# Reading a mixed strand-and-loop site: a nanobody against a Planctopirus regulatory-like domain

The difficulty with this site is that it asks for several kinds of chemistry within a small area. The target is the carboxypeptidase regulatory-like domain-containing protein from Planctopirus. One part of its surface is a strand and turn of very small residues (Gly55, Ala56, Gly57, Ala58, Ser59), which offers little side chain to hold. Nearby are rigid prolines (Pro87, Pro88, Pro104, Pro112), a few aliphatic residues such as Val86, and a more polar edge at Asn116, Ala117 and Lys118. A binder has to satisfy all of these at once.

Target sequence: MFRSMFVAFVCSALLMNAGCGSADRGPQAQLTGKVTFSGQPVPEGVVQLSKVGGGAGASANISADGSFSVVLVDPLPPGEYLVLIVPPTIEDNSNPNSPPVQKPKEMEQIPPRYGNAKTSPLKVTLKEGANTADFALEPEKK

The binder is a nanobody, numbered sequentially along the chain shown, not by an antibody scheme.

Starting binder sequence: QVQLQESGGGLVQPGGSLRLSCAASGTTRSLIKMGWYRQAPGKERELVASILGLFDTDYAESVEGRFTISRDNVKNTLYLQMNSLKPEDTAMYYCRDEFSGSWGQGTQVTVSS

This is the structural model for those sequences.
């Protein structure tokens, strides 16, 4: 009359322990918006946020209509963020004597200054909860 | 949570080259600043190279000019090209997402005759 059910024992422990802690990390912010160049959508690339003072950051791909969304499971703390806009990388296989290297795709729509932390003029201040900001990129000065 | 997996380590002769890769998966939206670290037996883990975005790189003095950090922001992969390898480069190499603090499990690099 004694059936040992030790084999079915594993699933219940995982369920009890997995639900114990919430992933609440304090105040959270999310950001959506669009990236344009001379009034037109930037069709690809990455929006990158780096918190001033360090310690936090996030990125999102730019969709074909120029939209991006930095939302989700790992939310941003509120505060001031430096914004970088970078092109996607591509592989350069032109030298057969070396491994492929990654380089940024050349894009007129993403002037290089926006992709460099020392030169990007873009900033955003995030409040707790949902934020919206658009980034209008400008050509390099002549 | 981001998950990081290094690869590309191995045994190489002095003067040789290796290319390390760090594949990122899971929640990758925090991947803005990343780094390569190494730990030799009996030594503290040390920063080798870091990258912020695509263009802002820093290197330990001992590897500058020989190692190049780069990334593929489409595949979410971090790279370390290691040239002119020396026996003192022998270590376990780790990638790190600097903002979340997540580490990979490491890949061994051994430079020996």
């Amino acid at each position: 009359m004694f059936r040992s059910m030790f084999v079915a024992f594993v699933c219940s422990a995982l369920l009890m322990n997995a639900g114990c802690g919430s992933a609440d990390r304090g105040p959270q912010a999310q950001l959506t918006g669009k990236v344009t160049f001379s009034g037109q959508p930037v069709p690809e690339g990455v929006v990158q946020l780096s918190k001033v003072g360090g310690g936090a950051g996030a990125s999102a791909n730019i969709s074909a209509d120029g939209s991006f969304s930095v939302v989700l499971v790992d939310p941003l703390p509120p505060g001031e963020y430096l914004v970088l806009i970078v092109p996607p990388t591509i592989e350069d296989n032109s030298n057969p004597n070396s491994p492929p290297v990654q380089k940024p795709k050349e894009m007129e729509q993403i002037p290089p200054r926006y992709g460099n932390a020392k030169t990007s003029p873009l900033k955003v201040t995030l409040k707790e909860g949902a934020n919206t900001a658009d980034f209008a990129l400008e050509p390099e000065k002549k | 949570q981001v998950q990081l997996q290094e690869s590309g380590g191995g045994l190489v002769q002095p003067g040789g080259s290796l290319r390390l890769s760090c594949a990122a998966s899971g929640t990758t939206r925090s991947l803005i600043k990343m780094g390569w670290y190494r730990q030799a037996p009996g030594k503290e883990r040390e920063l080798v190279a870091s990258i912020l975005g695509l263009f802002d790189t820093d290197y330990a003095e001992s590897v500058e000019g020989r190692f190049t950090i780069s990334r593929d922001n489409v595949k979410n992969t971090l790279y370390l090209q290691m040239n002119s390898l020396k026996p003192e480069d022998t270590a376990m190499y780790y990638c790190r997402d600097e903002f979340s603090g997540s580490w990979g499990q490491g890949t061994q690099v051994t430079v020996s005759s």

Structures and binding effects alike were computed by a structure prediction model; nothing here was measured.

In the starting model, CDR1 lay along the small-residue strand, CDR2 reached the prolines and the polar edge, and CDR3 touched Ala56 and Gly57 through Phe99. Framework residues added polar contacts, including a salt bridge from the binder's Lys75 to the target's Glu91.

## The CDR2 tip and the end of CDR3

The first variant was L52M + D56H, both in CDR2. Leu52 made only light contact with the target's Ser50 and Ala117. Asp56 packed against Asn116 and Ala117, and its side chain hydrogen-bonded to the backbone of Ala117. Once L52M + D56H was made, the binder was predicted to grip the target much more loosely than the starting design did. The model gave neither new side chain a reliable position. Histidine is bulkier than aspartate, which may have cost the compact polar contact at 56.

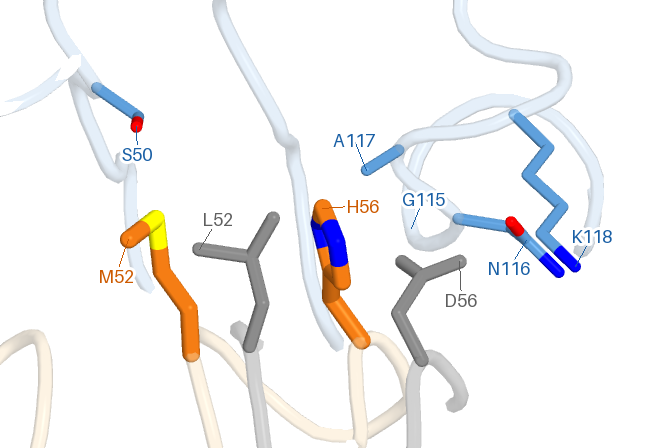
L52M + D56H in close-up, with the old side chains in gray, the new ones in orange and the target's Ser50, Asn116 and Ala117 among the residues in blue. Throughout, dashed lines are the polar contacts of just the one model drawn; only those that persist from model to model count as bonds in the text.

Next, from the same starting design, came D56Q + F99K. Asp56 had the contacts just described, while Phe99 in CDR3 packed on the target's Ala56 and Gly57. Applied to this binder, D56Q + F99K was predicted to be strongly detrimental to binding. Neither replacement could be placed with confidence. A likely problem is lysine's charge, which has no obvious partner among those small, uncharged residues.

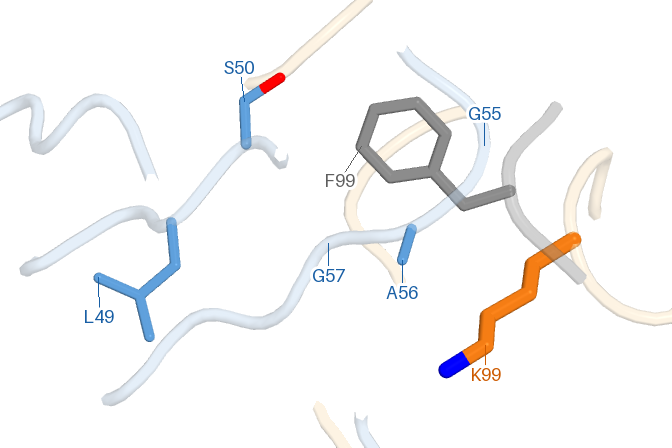
F99K in close-up, shown with the target's Ser50, Ala56 and Gly57.

The starting design was still the working design when G53A + D56W was tried. Gly53, in CDR2, only grazed the target's Gln48 and Leu84, and Asp56 was the residue holding Ala117. Relative to the working design, G53A + D56W made the predicted interaction much weaker. Both new residues lacked a dependable pose. Tryptophan is far larger than aspartate, so crowding at 56 is a reasonable guess.

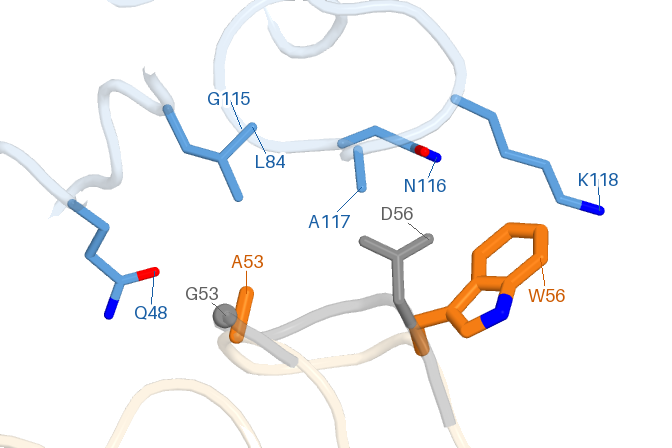
G53A + D56W in close-up, shown with the target's Gln48, Leu84, Asn116 and Ala117.

D56E + F99K went into the unchanged starting design too. It replaced the Asp56 contacts with Asn116 and Ala117, and the Phe99 contacts with Ala56 and Gly57. The variant's predicted affinity for the target decreased sharply. No trustworthy placement emerged for either side chain. Glutamate keeps the negative charge but is longer, and lysine brings a charge to the small-residue strand; the pair does not show which mattered more.

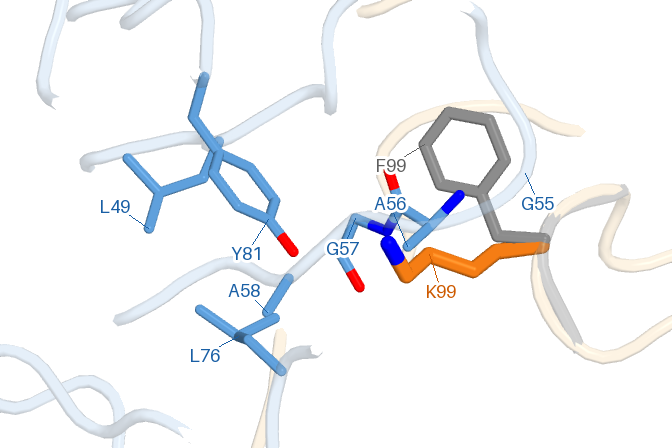
F99K in close-up, with the variant laid onto the earlier design's pose and the target's Ala56, Gly57 and Ala58 shown.

## CDR1 and CDR3 over the small-residue strand

T27E + F99Y paired a CDR1 change with a CDR3 change, again in the starting design. Thr27 had only slight contact with the target's Val73 and Asp74; Phe99 sat on Ala56 and Gly57. Once T27E + F99Y was made, the binder was predicted to grip the target far more tightly than before, so this variant became the working design. Tyr99 gained a hydrogen bond to Ser50 and packed along Gly54, Gly55, Ala56 and Gly57. Glu27 packed on Val73, while the binder's Arg29 gave up its packing on Val73 and Asp74. Tyrosine keeps an aromatic ring and adds a polar hydroxyl, which probably helped, though the two changes were not separated.

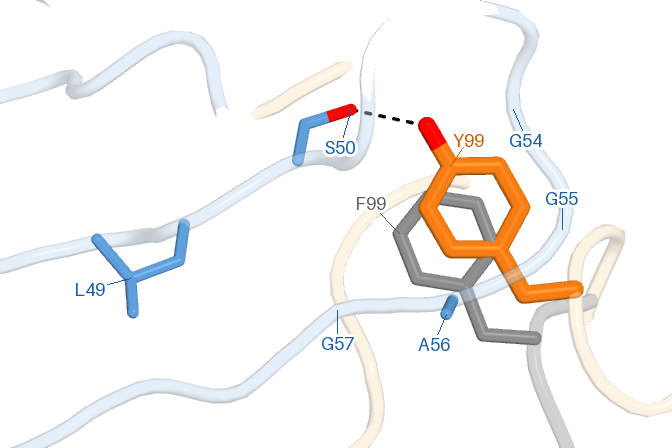
F99Y in close-up, shown with the target's Ser50, Gly54, Gly55, Ala56 and Gly57.

Starting now from that design, L54V + Y99M altered CDR2 and CDR3. Leu54 packed on the target's Val86 and Thr89, and Tyr99 had the Ser50 hydrogen bond and the glycine-rich contacts. Applied to the working design, L54V + Y99M was predicted to be strongly detrimental to binding. Val54 held its contacts and added Pro104, but Met99 kept only Ala56. Asp56's packing on Ala117 and the Lys75 salt bridge to Glu91 also disappeared. Methionine has neither the ring nor the hydroxyl of tyrosine, which may explain the shrunken CDR3 contact.

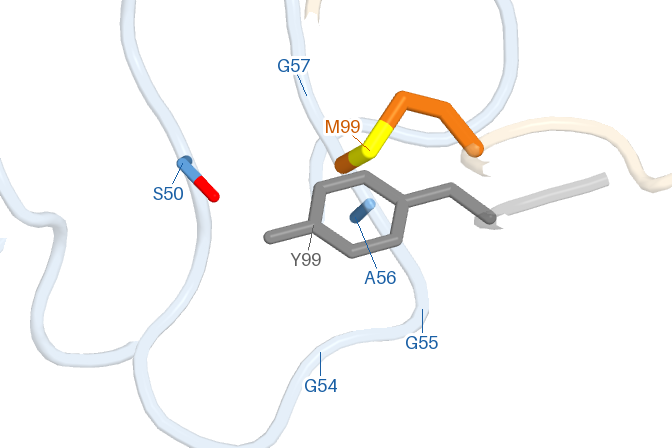
Y99M in close-up, shown with the target's Ser50, Gly54, Gly55, Ala56 and Gly57.

The Tyr99 design stayed in place for I32A + Y99R. Ile32, in CDR1, packed on the target's Gln48, Gly57 and Ala58; Tyr99 bonded to Ser50 and covered the neighboring turn. Relative to the working design, I32A + Y99R made the predicted interaction much weaker. The model could not settle either residue. Alanine offers less greasy surface than isoleucine, and arginine brings a charge to an uncharged patch, so either change could have contributed.

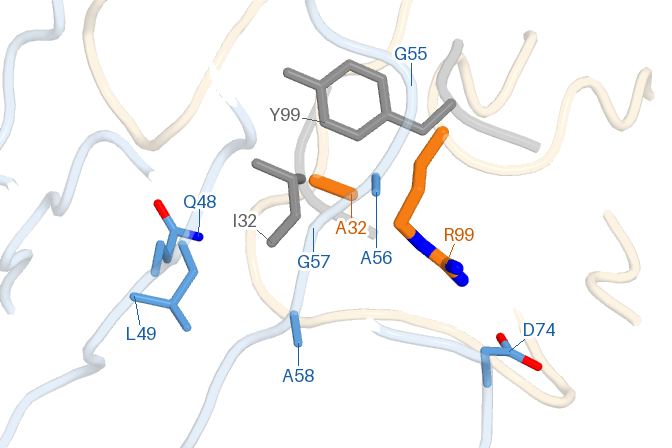
I32A + Y99R in close-up, with the variant laid onto the earlier design's pose and the target's Gln48, Ala56, Gly57 and Ala58 shown.

E27D + Y99N was made in the same working design. Glu27 packed on the target's Val73, and Tyr99 made its hydrogen bond and broad contact with the turn. The variant's predicted affinity for the target decreased by a large margin. Asp27, with a shorter side chain, was left with only a light touch on Val73. Asn99 packed on Ala56 alone and lost the bond to Ser50. Asparagine is polar but small and has no ring, a plausible reason for the lost coverage.

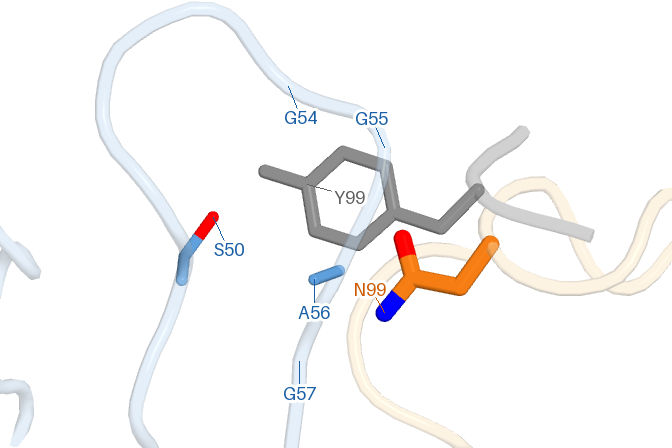
Y99N in close-up, shown with the target's Ser50, Gly54, Gly55, Ala56 and Gly57.

D56G + Y99W then removed one side chain and enlarged another. Asp56 held Asn116 and Ala117, including the backbone of Ala117, while Tyr99 held Ser50 and the turn from Gly54 to Gly57. Once D56G + Y99W was made, the binder was predicted to grip the target far more loosely than the working design did. Gly56 had no steady contact. Trp99 still packed on all four turn residues but lost the hydrogen bond to Ser50, and Phe55 picked up Asn116. Glycine has no side chain to bond with, so the loss at 56 is a likely part of the cause.

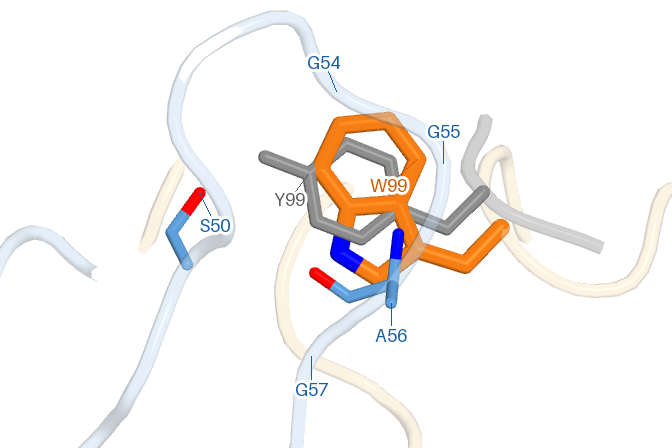
Y99W in close-up, shown with the target's Ser50, Gly54, Gly55, Ala56 and Gly57.

I32Y + G53Q put larger, more polar residues in CDR1 and CDR2 of the Tyr99 design. Ile32 lay against the target's Gln48, Gly57 and Ala58, and Gly53 brushed Gln48 and Leu84. Applied to the working design, I32Y + G53Q was predicted to be strongly detrimental to binding. Neither new side chain had a reliable position. Both are much larger than what they replaced, so crowding is possible, but the pair does not say where.

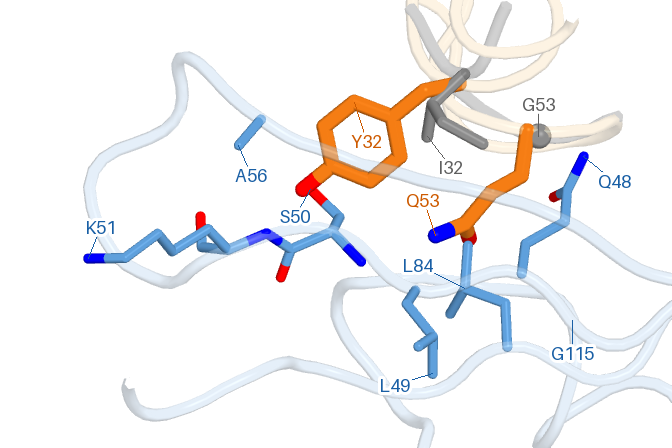
I32Y + G53Q in close-up, with the variant laid onto the earlier design's pose and the target's Gln48, Ala56 and Leu84 shown.

L52N + Y99D used the same parent. Leu52 had slight contact with the target's Ser50 and Ala117, and Tyr99 had its Ser50 bond and turn contacts. Relative to the working design, L52N + Y99D made the predicted interaction much weaker. Both positions lost any confident placement. Aspartate replaces an aromatic ring with a small charged group, a poor match for the uncharged turn.

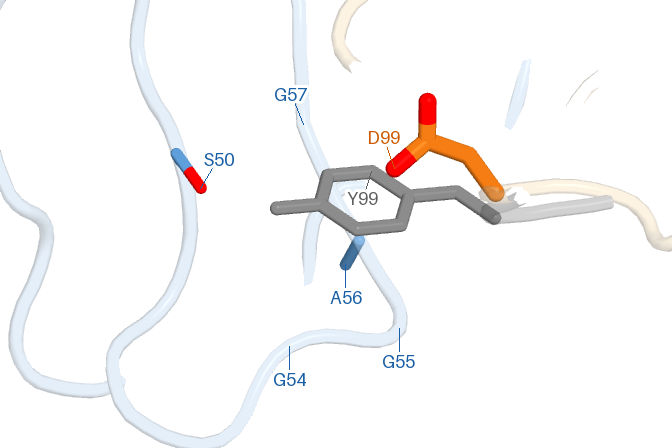
Y99D in close-up, with the variant laid onto the earlier design's pose and the target's Ser50, Gly54, Ala56 and Gly57 shown.

R29S + Y99F, also made in the Tyr99 design, changed CDR1 and returned the CDR3 residue to phenylalanine. Arg29 met the target's Ser59 through backbone hydrogen bonds, and Tyr99 bonded to Ser50 while packing on the turn. The variant's predicted affinity for the target decreased greatly. Ser29 kept the backbone bonds and packed on Val73. Phe99 packed on Ser50, Ala56 and Gly57, without the hydrogen bond. Phenylalanine lacks tyrosine's hydroxyl, which fits that loss, but the arginine change came with it.

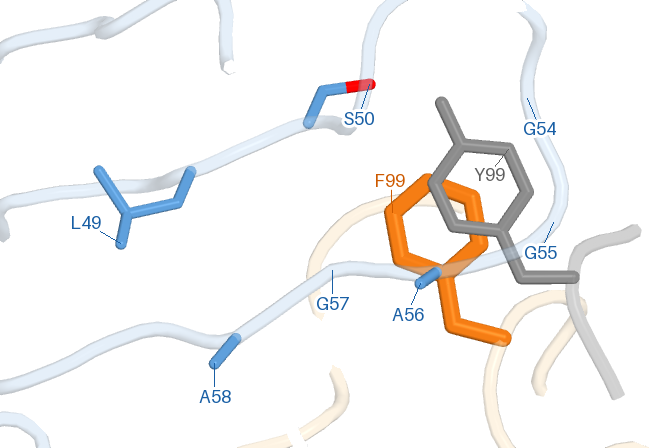
Y99F in close-up, shown with the target's Ser50, Gly54, Gly55, Ala56 and Gly57.

## CDR2 against the prolines and the polar edge

With the Tyr99 design still in use, L52F + D56E enlarged two CDR2 side chains. Leu52 barely reached the target's Ser50 and Ala117; Asp56 packed on Asn116 and Ala117 and bonded to the backbone of Ala117. Once L52F + D56E was made, the binder was predicted to grip the target much more loosely than the working design did. Phe52 gained packing on Ser50, Leu84 and Ala117. Glu56 packed on Ala117 and Lys118 but lost its hydrogen bond, and Asn73 lost its packing on Pro88. Glutamate's extra length may suit this spot poorly, though the contacts alone do not account for so large a drop.

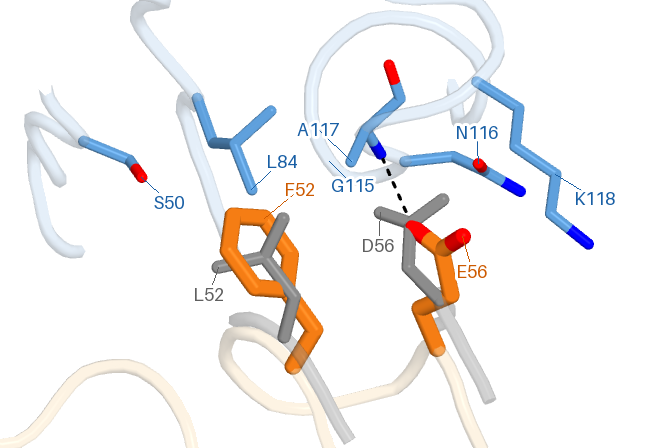
L52F + D56E in close-up, shown with the target's Ser50, Leu84, Ala117 and Lys118.

F55L + D56L placed two leucines side by side in that design. Phe55 packed on the target's Pro104 and Gly115, and Asp56 made the polar contact at Ala117. Applied to the working design, F55L + D56L was predicted to be strongly detrimental to binding. Neither leucine could be positioned with confidence. Leucine's side chain cannot hydrogen-bond at 56 and has no aromatic face at 55, so both positions may have suffered.

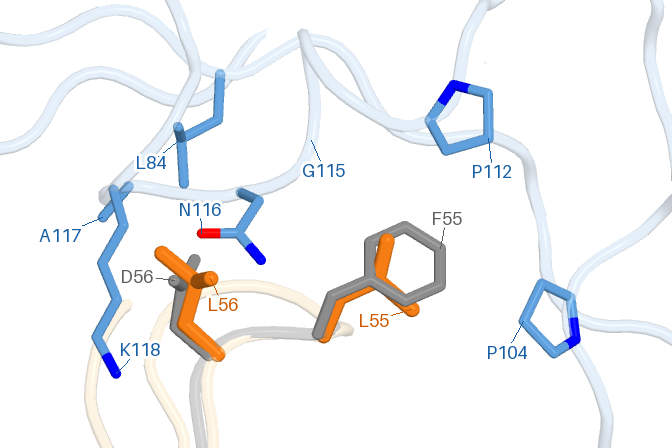
F55L + D56L in close-up, with the variant laid onto the earlier design's pose and the target's Pro104, Gly115, Asn116 and Ala117 shown.

G53W + D56F added two large aromatics to the same parent. Gly53 made faint contact with the target's Gln48 and Leu84, and Asp56 still anchored the Ala117 edge. Relative to the working design, G53W + D56F made the predicted interaction much weaker. The model found no dependable pose for either. Phenylalanine is larger than aspartate and cannot replace its side-chain hydrogen bond, a likely handicap at 56.

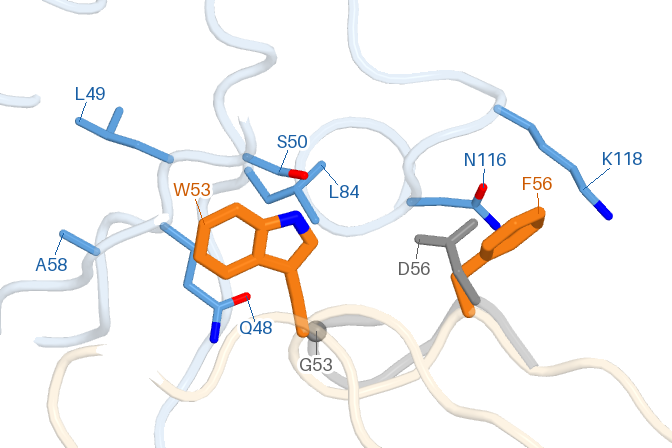
G53W + D56F in close-up, with the variant laid onto the earlier design's pose and the target's Gln48, Leu84, Asn116 and Lys118 shown.

F55Y + D56N made two closely matched substitutions in the Tyr99 design. Phe55 packed on the target's Pro104 and Gly115; Asp56 packed on Asn116 and Ala117 and bonded to the backbone of Ala117. The variant's predicted affinity for the target increased clearly, and it became the new working design. Tyr55 kept its contacts and added Asn116. Asn56 kept the Ala117 bond and gained another to Asn116. Leu54 also reached Pro104, while Tyr99 packed on Ser50 but no longer on Gly55. An uncharged amide of similar size to aspartate seems well suited to this polar edge, though the credit is shared with Tyr55.

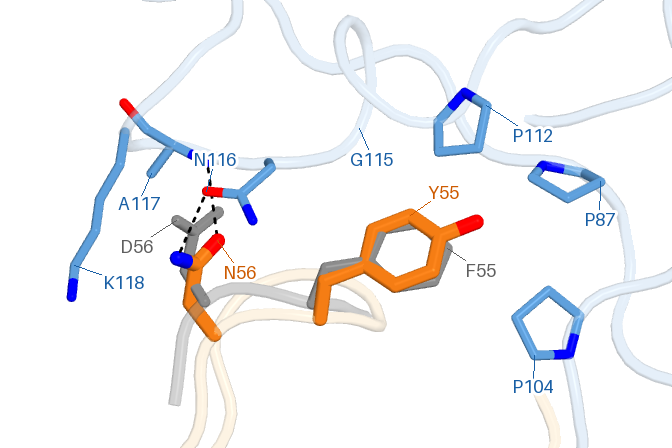
F55Y + D56N in close-up, shown with the target's Pro104, Gly115, Asn116 and Ala117.

E27S + Y55N was built on this newer design. Glu27 by now made only light contact with the target's Val73, and Tyr55 packed on Pro104, Gly115 and Asn116. Once E27S + Y55N was made, the binder was predicted to grip the target far more loosely than the working design did. Neither replacement had a reliable placement. Asparagine has no aromatic ring to lay against the proline, which may be the larger loss, but the two changes were not tested apart.

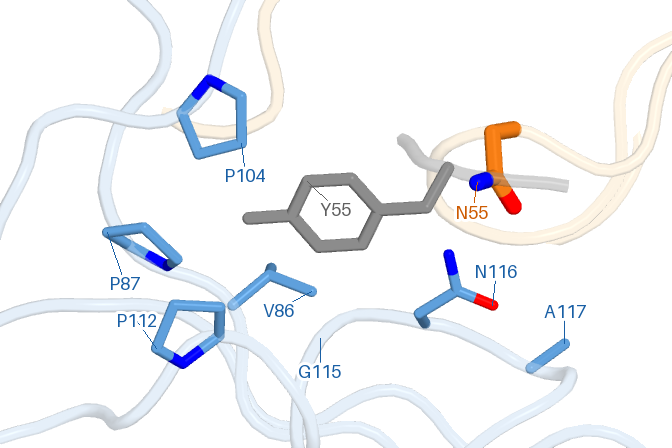
Y55N in close-up, shown with the target's Pro104, Gly115 and Asn116.

The best design overall was therefore the one carrying T27E, F99Y, F55Y and D56N, predicted to bind far more strongly than the start.

Final binder sequence: QVQLQESGGGLVQPGGSLRLSCAASGETRSLIKMGWYRQAPGKERELVASILGLYNTDYAESVEGRFTISRDNVKNTLYLQMNSLKPEDTAMYYCRDEYSGSWGQGTQVTVSS

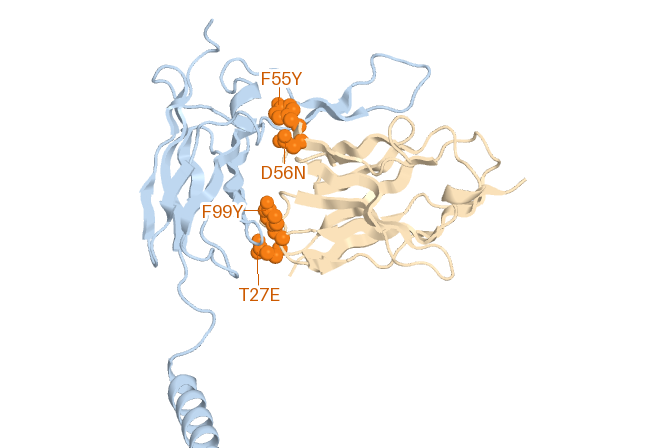
The whole final complex, with the target in pale blue, the binder in pale orange and the side chains that differ from the start as orange spheres.

## What this target wants from a binder

The predictions favor tyrosine at position 99, where a ring can cover Ala56 and Gly57 while the residue hydrogen-bonds to Ser50. Lysine, arginine, aspartate, asparagine and methionine all appeared there in much weaker variants. Phenylalanine and tryptophan kept packing but not the hydrogen bond, and they also fared badly, each alongside a second change.

Position 56 favors a compact side chain that can hydrogen-bond at Asn116 and Ala117. Asparagine was in the best design and aspartate served well before it. Longer, bulkier or nonpolar replacements, and glycine, all came in losing variants, always with a partner change. Next door, position 55 favors an aromatic residue against Pro104 and Gly115, with tyrosine in the best design; leucine and asparagine did not hold up in the pairs tested.

Ile32 appears worth keeping against Gln48, Gly57 and Ala58, since both a smaller and a larger replacement came in much weaker variants. Leu54 supplies greasy contact with Val86 and Pro104. Gly53 and Leu52 touch the target only lightly, yet no variant that changed them improved, so they are poor places to add bulk without testing each change alone.

The framework contributes too. Asp72 and Asn73 hydrogen-bond around Thr89, and Lys75 pairs with Glu91. None of these was varied, so their importance is inferred from the modelled contacts only. Because every variant carried two changes, single changes at 99, 56 and 55 would be the most informative next test.